Reading a Helical Binder Against FlbD, Edit by Edit

The target is the flagellar protein FlbD, and the binder is a small helical protein of 94 residues.

Target sequence: MIRVTDLNGRKYILNSDLIVRIDSVPESRILLTTGEKNLVKESVDEIVDKVIKYKRKINVGYIRSEK

Starting binder sequence: MSRLVRDLARVADRAERALNRMKGPNAREARRAVTALRREVRRGRSGSASRRELVDALMDLIVALYRVIRASKKPNPALQSIRRQFLRILRRAQ

A model of the two together, with the target as the first chain:
């Protein structure tokens, strides 16, 4: 789950598990498993970083419970 | 919907004329994207195309135009202007 910004500046939450491909064109185009295409203001690197941060947050909660 | 279809038709005519004088695989792909958009515009006039189908074809053309512009050694202000017009139409359709 990541927050992204459409070309009008509207923010929305995207289920990042549905992402098939991200292209830089120069806007970032996100292709979803549903066939839906989204153009967003975030760069490809920003989107990847958001996915990494989200996955770390959900995994850190699990790892911490071991201690 | 009728405004989206009219605006797309007008700018697609400009795009086709600009692309017909160009060569190479990116120009051929962009011309195919214009043809696909025109097909969806025609279907939209008859009520056979959804807004989503028009927007998808529009996004494909926006990407194809970028690839033509990026591949060019010289700046192409006409194609850049055409691409900006399509982006404005996309923003209204979102």
């Amino acid at each position: 789950m990541i927050r992204v910004t459409d070309l009008n500046g509207r923010k929305y939450i995207l289920n990042s598990d549905l992402i098939v491909r991200i292209d830089s064109v120069p806007e970032s185009r996100i292709l979803l498993t549903t066939g839906e295409k989204n153009l967003v203001k975030e760069s490809v690197d920003e989107i990847v970083d958001k996915v990494i941060k989200y996955k770390r947050k959900i995994n850190v909660g699990y790892i911490r419970s071991e201690k | 919907m009728s405004r989206l279809v009219r605006d797309l038709a007008r700018v697609a005519d400009r795009a086709e004329r600009a692309l017909n004088r160009m060569k190479g695989p990116n120009a051929r792909e962009a011309r195919r994207a214009v043809t696909a958009l025109r097909r969806e515009v025609r279907r939209g006039r008859s009520g056979s195309a959804s807004r989503r189908e028009l927007v998808d074809a529009l996004m494909d053309l926006i990407v194809a135009l970028y690839r033509v512009i990026r591949a060019s050694k010289k700046p192409n202000p006409a194609l850049q202007s055409i691409r900006r017009q399509f982006l404005r139409i996309l923003r209204r359709a979102q």

Every structure and every binding change described here was computed, and none has been confirmed by measurement.

The site on FlbD combines strand residues, among them Arg29, Lys37 and Leu39, with loop residues such as Asn8, Val25, Pro26 and Glu27. The binder meets it with its third and fourth helices. On helix 3, Met59 rests on target Lys37 and Leu39, Asp60 forms salt bridges with Arg29 and Lys37, Val63 lies against Val25 and Arg29, and Tyr66 covers Val25 and Pro26. Arg67 sits near Arg29, a residue of like charge. On helix 4, the Arg83 side chain hydrogen-bonds to the backbone of Val25 and pairs with Glu27, while the backbone of Arg91 hydrogen-bonds to Asn8. This starting design is the first baseline. Each design below edits the current baseline, which changes only when a design is predicted to do better.

1. What happens when larger side chains and lost charge arrive together? The edits are Met59 to Phe, Val63 to Tyr, Arg91 to Leu and Gln94 to Phe. Met59, Val63 and Arg91 have the contacts described above; Gln94, in the loop after helix 4, only grazes the target around Asp6, Leu7 and Leu39. Result: the design is predicted to bind worse, and the baseline stays. None of the four new side chains is placed dependably by the model. The added aromatic bulk may fit poorly, but the edits cannot be separated.

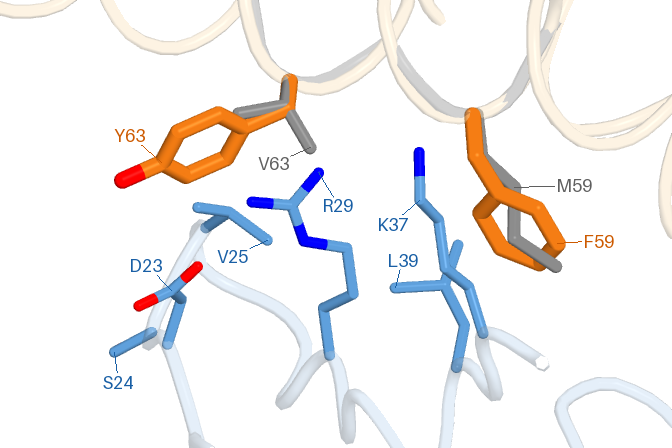
Met59 to Phe and Val63 to Tyr, laid onto the earlier design's pose near target Val25, Arg29, Lys37 and Leu39, with the old side chains gray, the new ones orange and the target's residues blue. The close-ups each come from a single predicted structure, whose polar contacts are dashed; the description keeps to bonds found in a majority of the models.

2. Can a smaller, more polar ring do the work of tyrosine? The single edit is Tyr66 to His, on helix 3, where Tyr66 covers target Val25 and Pro26. Result: predicted binding is reduced, and the baseline stays. The histidine has no reliable modelled position. A likely reason is that His offers less nonpolar surface to Val25 and Pro26.

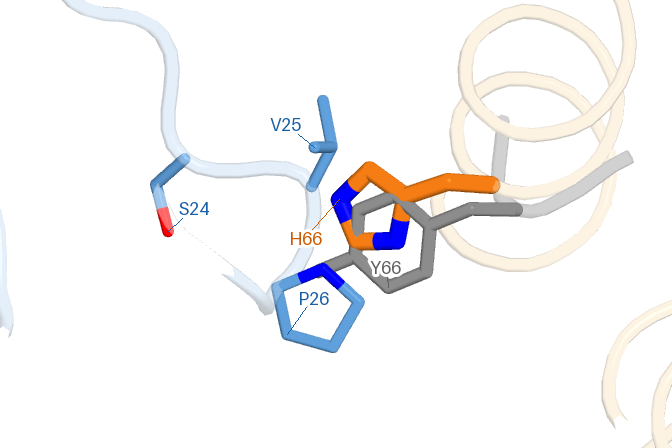
Tyr66 to His beside target Ser24, Val25 and Pro26.

3. Does the same histidine fare differently in other company? Tyr66 to His returns, joined by Asp56 to Arg on helix 3 and Leu90 to Tyr on helix 4. Asp56 lies at the fringe of Lys37, and Leu90 has only light contact with Leu7 and Leu39. Result: the trio is predicted to stabilize the complex, and it becomes the new baseline. Tyr90 now sits firmly against Leu7 and Leu39, and His66 covers Val25 and Pro26. Arg56 makes no lasting contact; Met59 gains Arg29, while Asp60 loses its salt bridge to that residue. The broader aromatic contact from Tyr90 may help, though no edit here is tested alone.

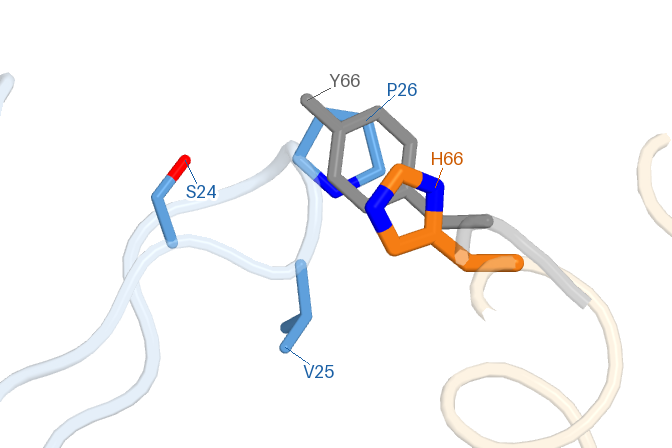
Tyr66 to His, as modelled in this combination, beside target Ser24, Val25 and Pro26.

4. How does the interface respond to more polar side chains? The edits are Met59 to Asn, Val63 to Thr, Arg83 to Lys and Tyr90 to Gln. In the baseline, Met59 spans Arg29, Lys37, Asn38 and Leu39; Val63 touches Val25 and Arg29; Arg83 holds the Val25 backbone and Glu27; and Tyr90 covers Leu7 and Leu39. Result: the combination is predicted to be severely damaging, so the baseline is kept. All four replacements lack a trustworthy position. Three of them trade nonpolar or aromatic surface for polar groups, a plausible cause, but the share of each is unknown.

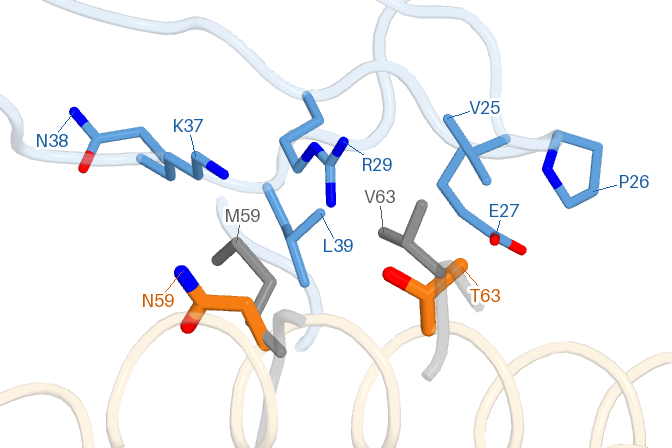
Met59 to Asn and Val63 to Thr near target Val25, Arg29, Lys37 and Leu39.

5. Does the shape of a nonpolar side chain matter at position 59? The edit is Met59 to Ile, in the middle of helix 3, where Met59 touches Arg29, Lys37, Asn38 and Leu39. Result: this design is predicted to bind better and becomes the baseline. Ile59 keeps the same target neighbors. Elsewhere, Arg56 now rests on Lys37, the Tyr90 side chain hydrogen-bonds to the backbone of Leu39, and Gln94 settles on Asp6. Compact, branched Ile may suit this spot while staying nonpolar, though its own contacts do not show why it would beat Met.

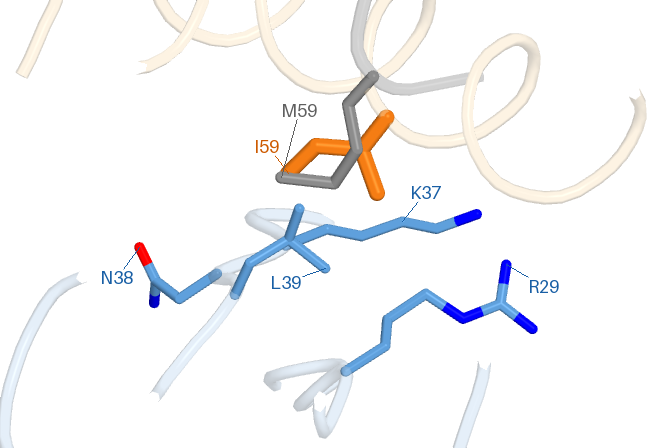
Met59 to Ile near target Arg29, Lys37, Asn38 and Leu39.

6. Can an aromatic ring replace the arginine near the end of helix 4? The edit is Arg91 to Tyr. Arg91 lies against Leu7 and Asn8, and its backbone hydrogen-bonds to Asn8. Result: predicted binding is greatly reduced, and the baseline stays. Tyr91 cannot be positioned with any certainty. Losing arginine's positive charge may matter, although the baseline contacts show no charged partner for it.

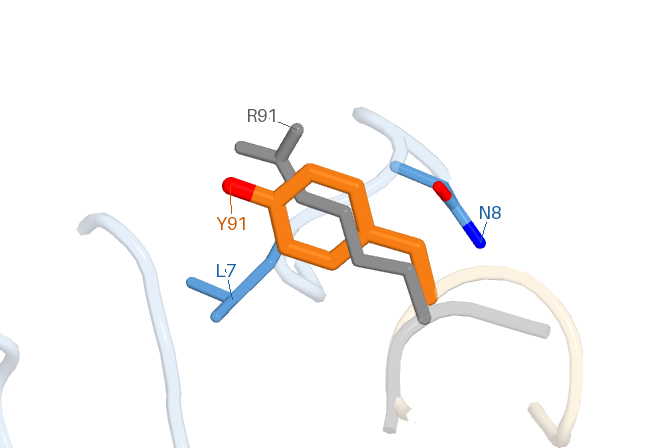
Arg91 to Tyr beside target Leu7 and Asn8.

7. What if the other contacting arginine on helix 4 becomes aromatic? The edit is Arg83 to Tyr. Arg83's side chain hydrogen-bonds to the backbone of Val25 and forms a salt bridge with Glu27. Result: the edit is predicted to destabilize the complex, and the baseline is unchanged. Tyr83 makes only slight contact with Pro26 and Glu27, even though binder Arg67 picks up a salt bridge with target Asp23. The simplest inference is that uncharged Tyr cannot replace the ion pair with Glu27.

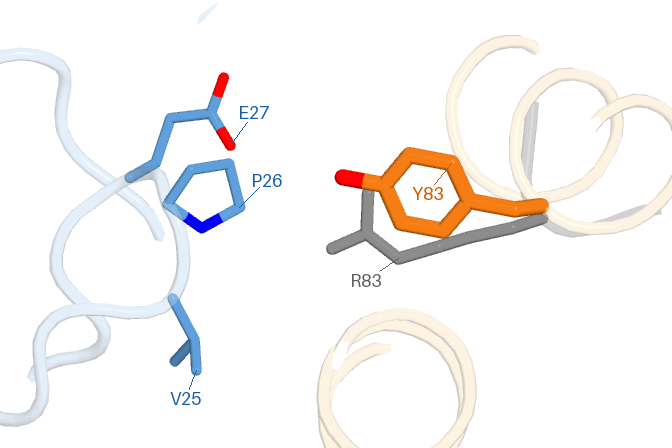
Arg83 to Tyr near target Val25, Pro26 and Glu27.

8. Is there room for a larger side chain at position 87? The edit is Leu87 to Tyr, on helix 4, where Leu87 makes light contact with Leu7, Glu27 and Leu39. Result: the design is predicted to bind far worse, leaving the baseline in place. The model gives Tyr87 no settled position. Tyr is bulkier than Leu and carries a polar hydroxyl, so crowding is a reasonable suspicion.

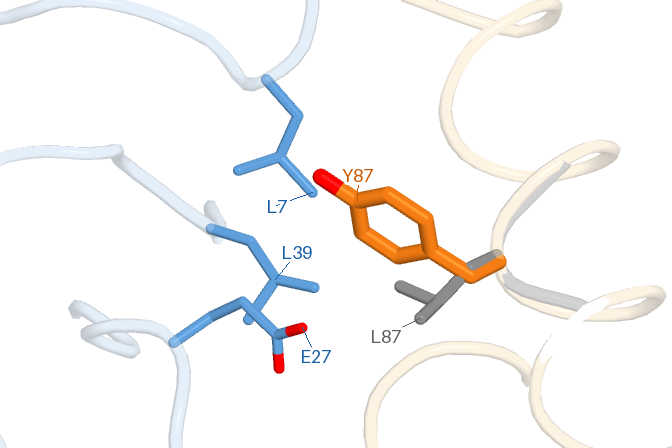
Leu87 to Tyr, laid onto the earlier design's pose, near target Leu7, Glu27 and Leu39.

9. What does a broader swap across both helices do? The edits are Ile59 to Gln, Leu87 to Asn, Tyr90 to Met and Gln94 to Arg. Ile59 covers Arg29, Lys37, Asn38 and Leu39; Leu87 lightly meets Leu7, Glu27 and Leu39; Tyr90 covers Leu7 and Leu39 and hydrogen-bonds to the Leu39 backbone; and Gln94 rests on Asp6. Result: the set is predicted to be highly damaging, and the baseline survives. No replacement has a dependable pose. Polar groups at 59 and 87 may weaken the nonpolar contact, but the combined edits do not reveal which one matters most.

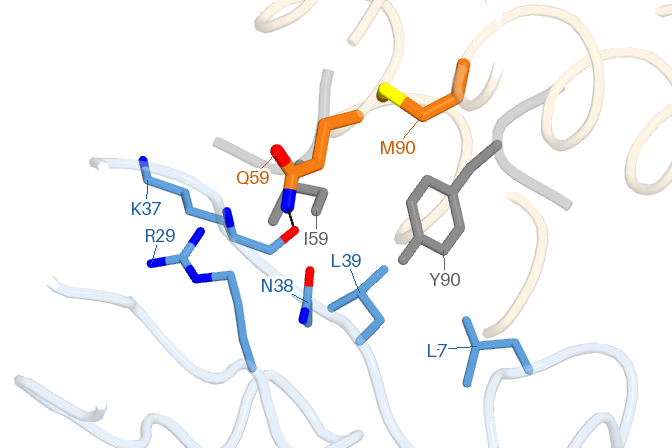
Ile59 to Gln and Tyr90 to Met near target Leu7, Arg29, Lys37 and Leu39.

10. Will a different aromatic residue serve at position 90? The edit is Tyr90 to Trp. Tyr90 lies against Leu7 and Leu39, and its side chain hydrogen-bonds to the backbone of Leu39. Result: predicted binding falls sharply, and the baseline stays. Trp90 has no clear modelled placement. Trp is larger than Tyr and lacks its hydroxyl, and either difference could be responsible.

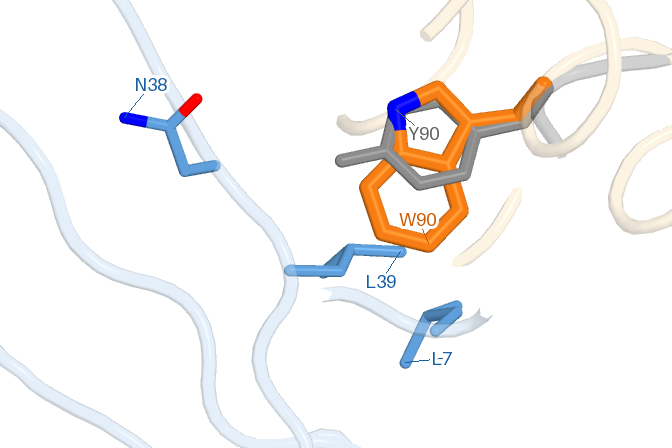
Tyr90 to Trp, laid onto the earlier design's pose, near target Leu7, Asn38 and Leu39.

11. Does position 56 need a long, charged side chain? The edit is Arg56 to Asn, on helix 3. Arg56 hydrogen-bonds through its side chain to the backbone of Gly35 and rests on Lys37. Result: the edit is predicted to be advantageous, and the design becomes the baseline. Asn56's side chain hydrogen-bonds to the backbone of both Gly35 and Lys37 and still touches Lys37; Arg67 also gains a salt bridge with Asp23. Asn is polar but neutral, which probably avoids placing a positive charge beside Lys37.

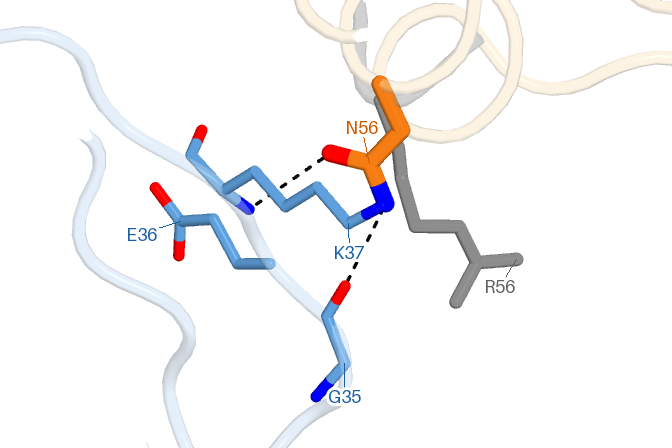
Arg56 to Asn near target Gly35, Glu36 and Lys37.

12. Does position 66 require a ring at all? The edit is His66 to Met, where His66 covers Val25 and Pro26. Result: predicted binding is essentially unchanged, so the baseline is retained. Met66 covers the same two residues. Its flexible, nonpolar side chain is probably large enough to maintain that contact.

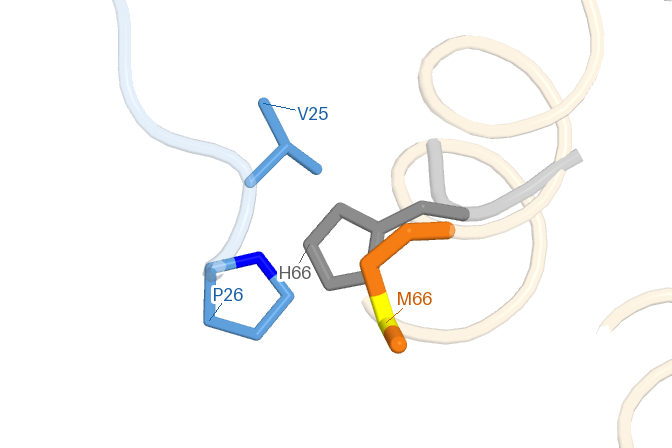
His66 to Met beside target Val25 and Pro26.

13. What follows from adjusting charge and size along helix 3? The edits are Arg52 to Gln, Asp60 to Glu, His66 to Tyr and Arg67 to Tyr. Arg52 pairs with Glu36, Asp60 pairs with Arg29 and Lys37, and His66 covers Val25 and Pro26. Arg67 pairs with Asp23 but sits close to like-charged Arg29. Result: together the edits are predicted to stabilize the complex, making this the new baseline. Gln52 still touches Glu36 without the salt bridge, Glu60 keeps both of its own, Tyr66 covers Val25 and Pro26, and Tyr67 reaches Val25. Relief of the repulsion between Arg67 and Arg29 may contribute, but no edit can claim the gain.

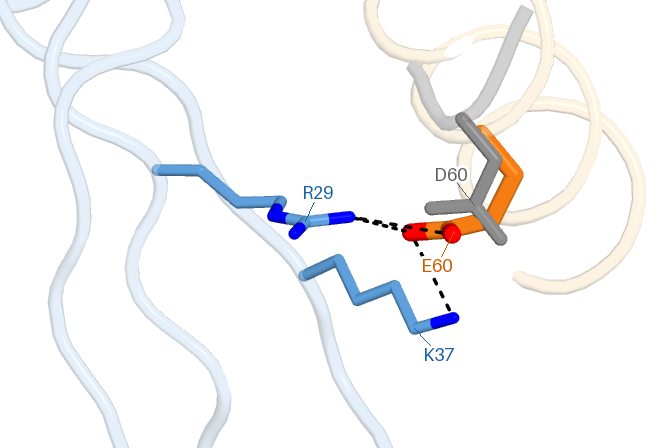
Asp60 to Glu near target Arg29 and Lys37.

14. Could position 56 use a large aromatic side chain instead? The edit is Asn56 to Phe. Asn56 hydrogen-bonds to the backbone of Gly35 and Lys37 and rests on Lys37. Result: the design is predicted to bind far worse, and the baseline holds. Phe56 does touch Gly35, Glu36 and Lys37, and Ile62 gains Leu39. However, Gln52 loses Glu36, Ile59 loses Asn38 and Gln94 loses Asp6. Phe's side chain cannot form the hydrogen bonds that Asn makes, which is a likely part of the cost.

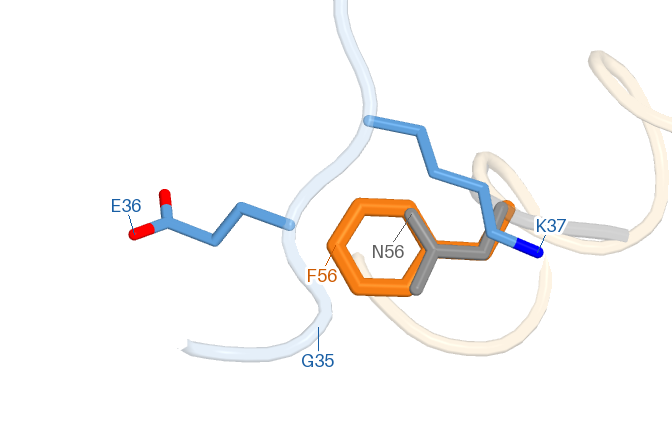
Asn56 to Phe near target Gly35, Glu36 and Lys37.

15. How much side chain does position 66 need? The edit is Tyr66 to Ala, removing most of the group that covers Val25 and Pro26. Result: the edit is predicted to be damaging, and the baseline stays. Ala66 has only faint contact with those residues. Ile62 gains Leu39, but Gln94 loses its side-chain hydrogen bond to the backbone of Leu7. Ala is probably too small to cover this patch.

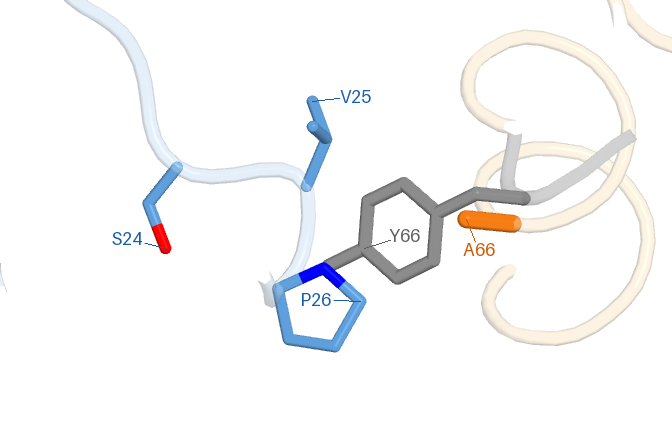
Tyr66 to Ala beside target Ser24, Val25 and Pro26.

16. Can a nonpolar side chain stand in for Arg91? The edit is Arg91 to Leu. Arg91 lies against Leu7 and Asn8, with a backbone hydrogen bond to Asn8. Result: the complex is predicted to be strongly destabilized, and the baseline is not replaced. Leu91 keeps all of those contacts, but Gln94 loses its hold on Asp6 and the Leu7 backbone. The loss of arginine's charge may again matter; the local contacts alone do not explain so large a drop.

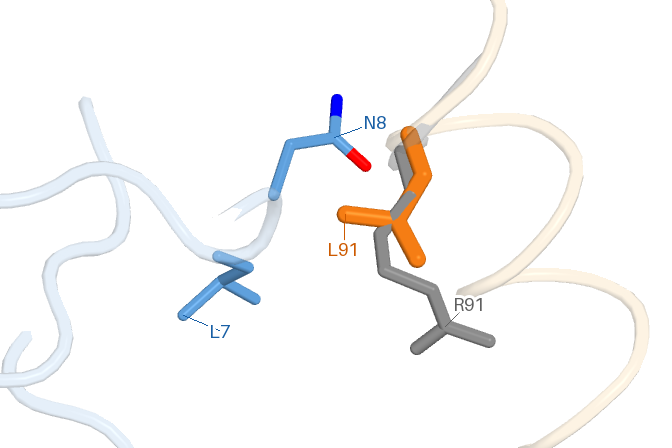
Arg91 to Leu beside target Leu7 and Asn8.

The best design overall is the one from paragraph 13, predicted to bind far better than the starting design.

Final binder sequence: MSRLVRDLARVADRAERALNRMKGPNAREARRAVTALRREVRRGRSGSASRQELVNALIELIVALYYVIRASKKPNPALQSIRRQFLRIYRRAQ

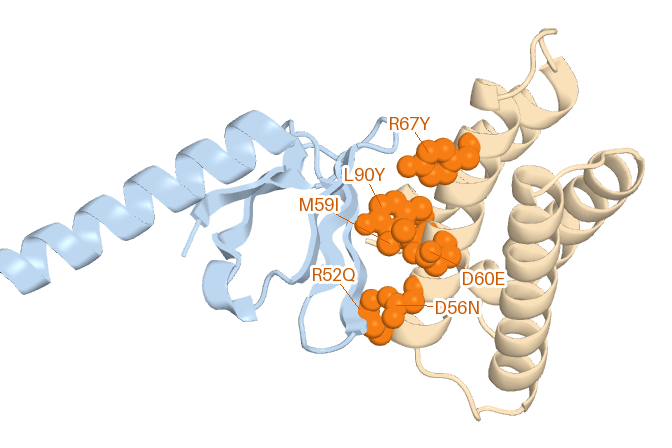
The complete final complex, with the target pale blue, the binder pale orange and the side chains that differ from the start shown as orange spheres.

What does this target want from a binder? The predictions favor a nonpolar center with polar groups matched around it. At position 59, compact Ile is preferred over Met, while Phe, Asn and Gln appear only in combinations that fare worse. Position 66 needs enough side chain to cover Val25 and Pro26: Tyr and Met can do so, Ala falls short, and His depends on its surroundings. Val63 is best left alone, though its replacements were never tested singly.

On helix 4, Tyr90 fits against Leu7 and Leu39, and Trp is a poor substitute. Leu87 should not become Tyr. Arg83 is favored opposite Glu27, and Arg91 should stay even though its contacts do not fully explain why.

At the polar edge, position 56 favors Asn, which can hydrogen-bond to the target's backbone; bulky Phe is costly. An acidic residue at 60 suits Arg29 and Lys37, with Asp and Glu both able to pair with them. Gln94 adds contacts at Asp6 and Leu7, but its replacements were tested only in groups. Near Arg29, removing the positive charge at 67 is a reasonable choice, though its separate benefit remains unproven. Above all, the predictions advise against putting polar groups into the nonpolar center, or extra bulk where the fit is already close.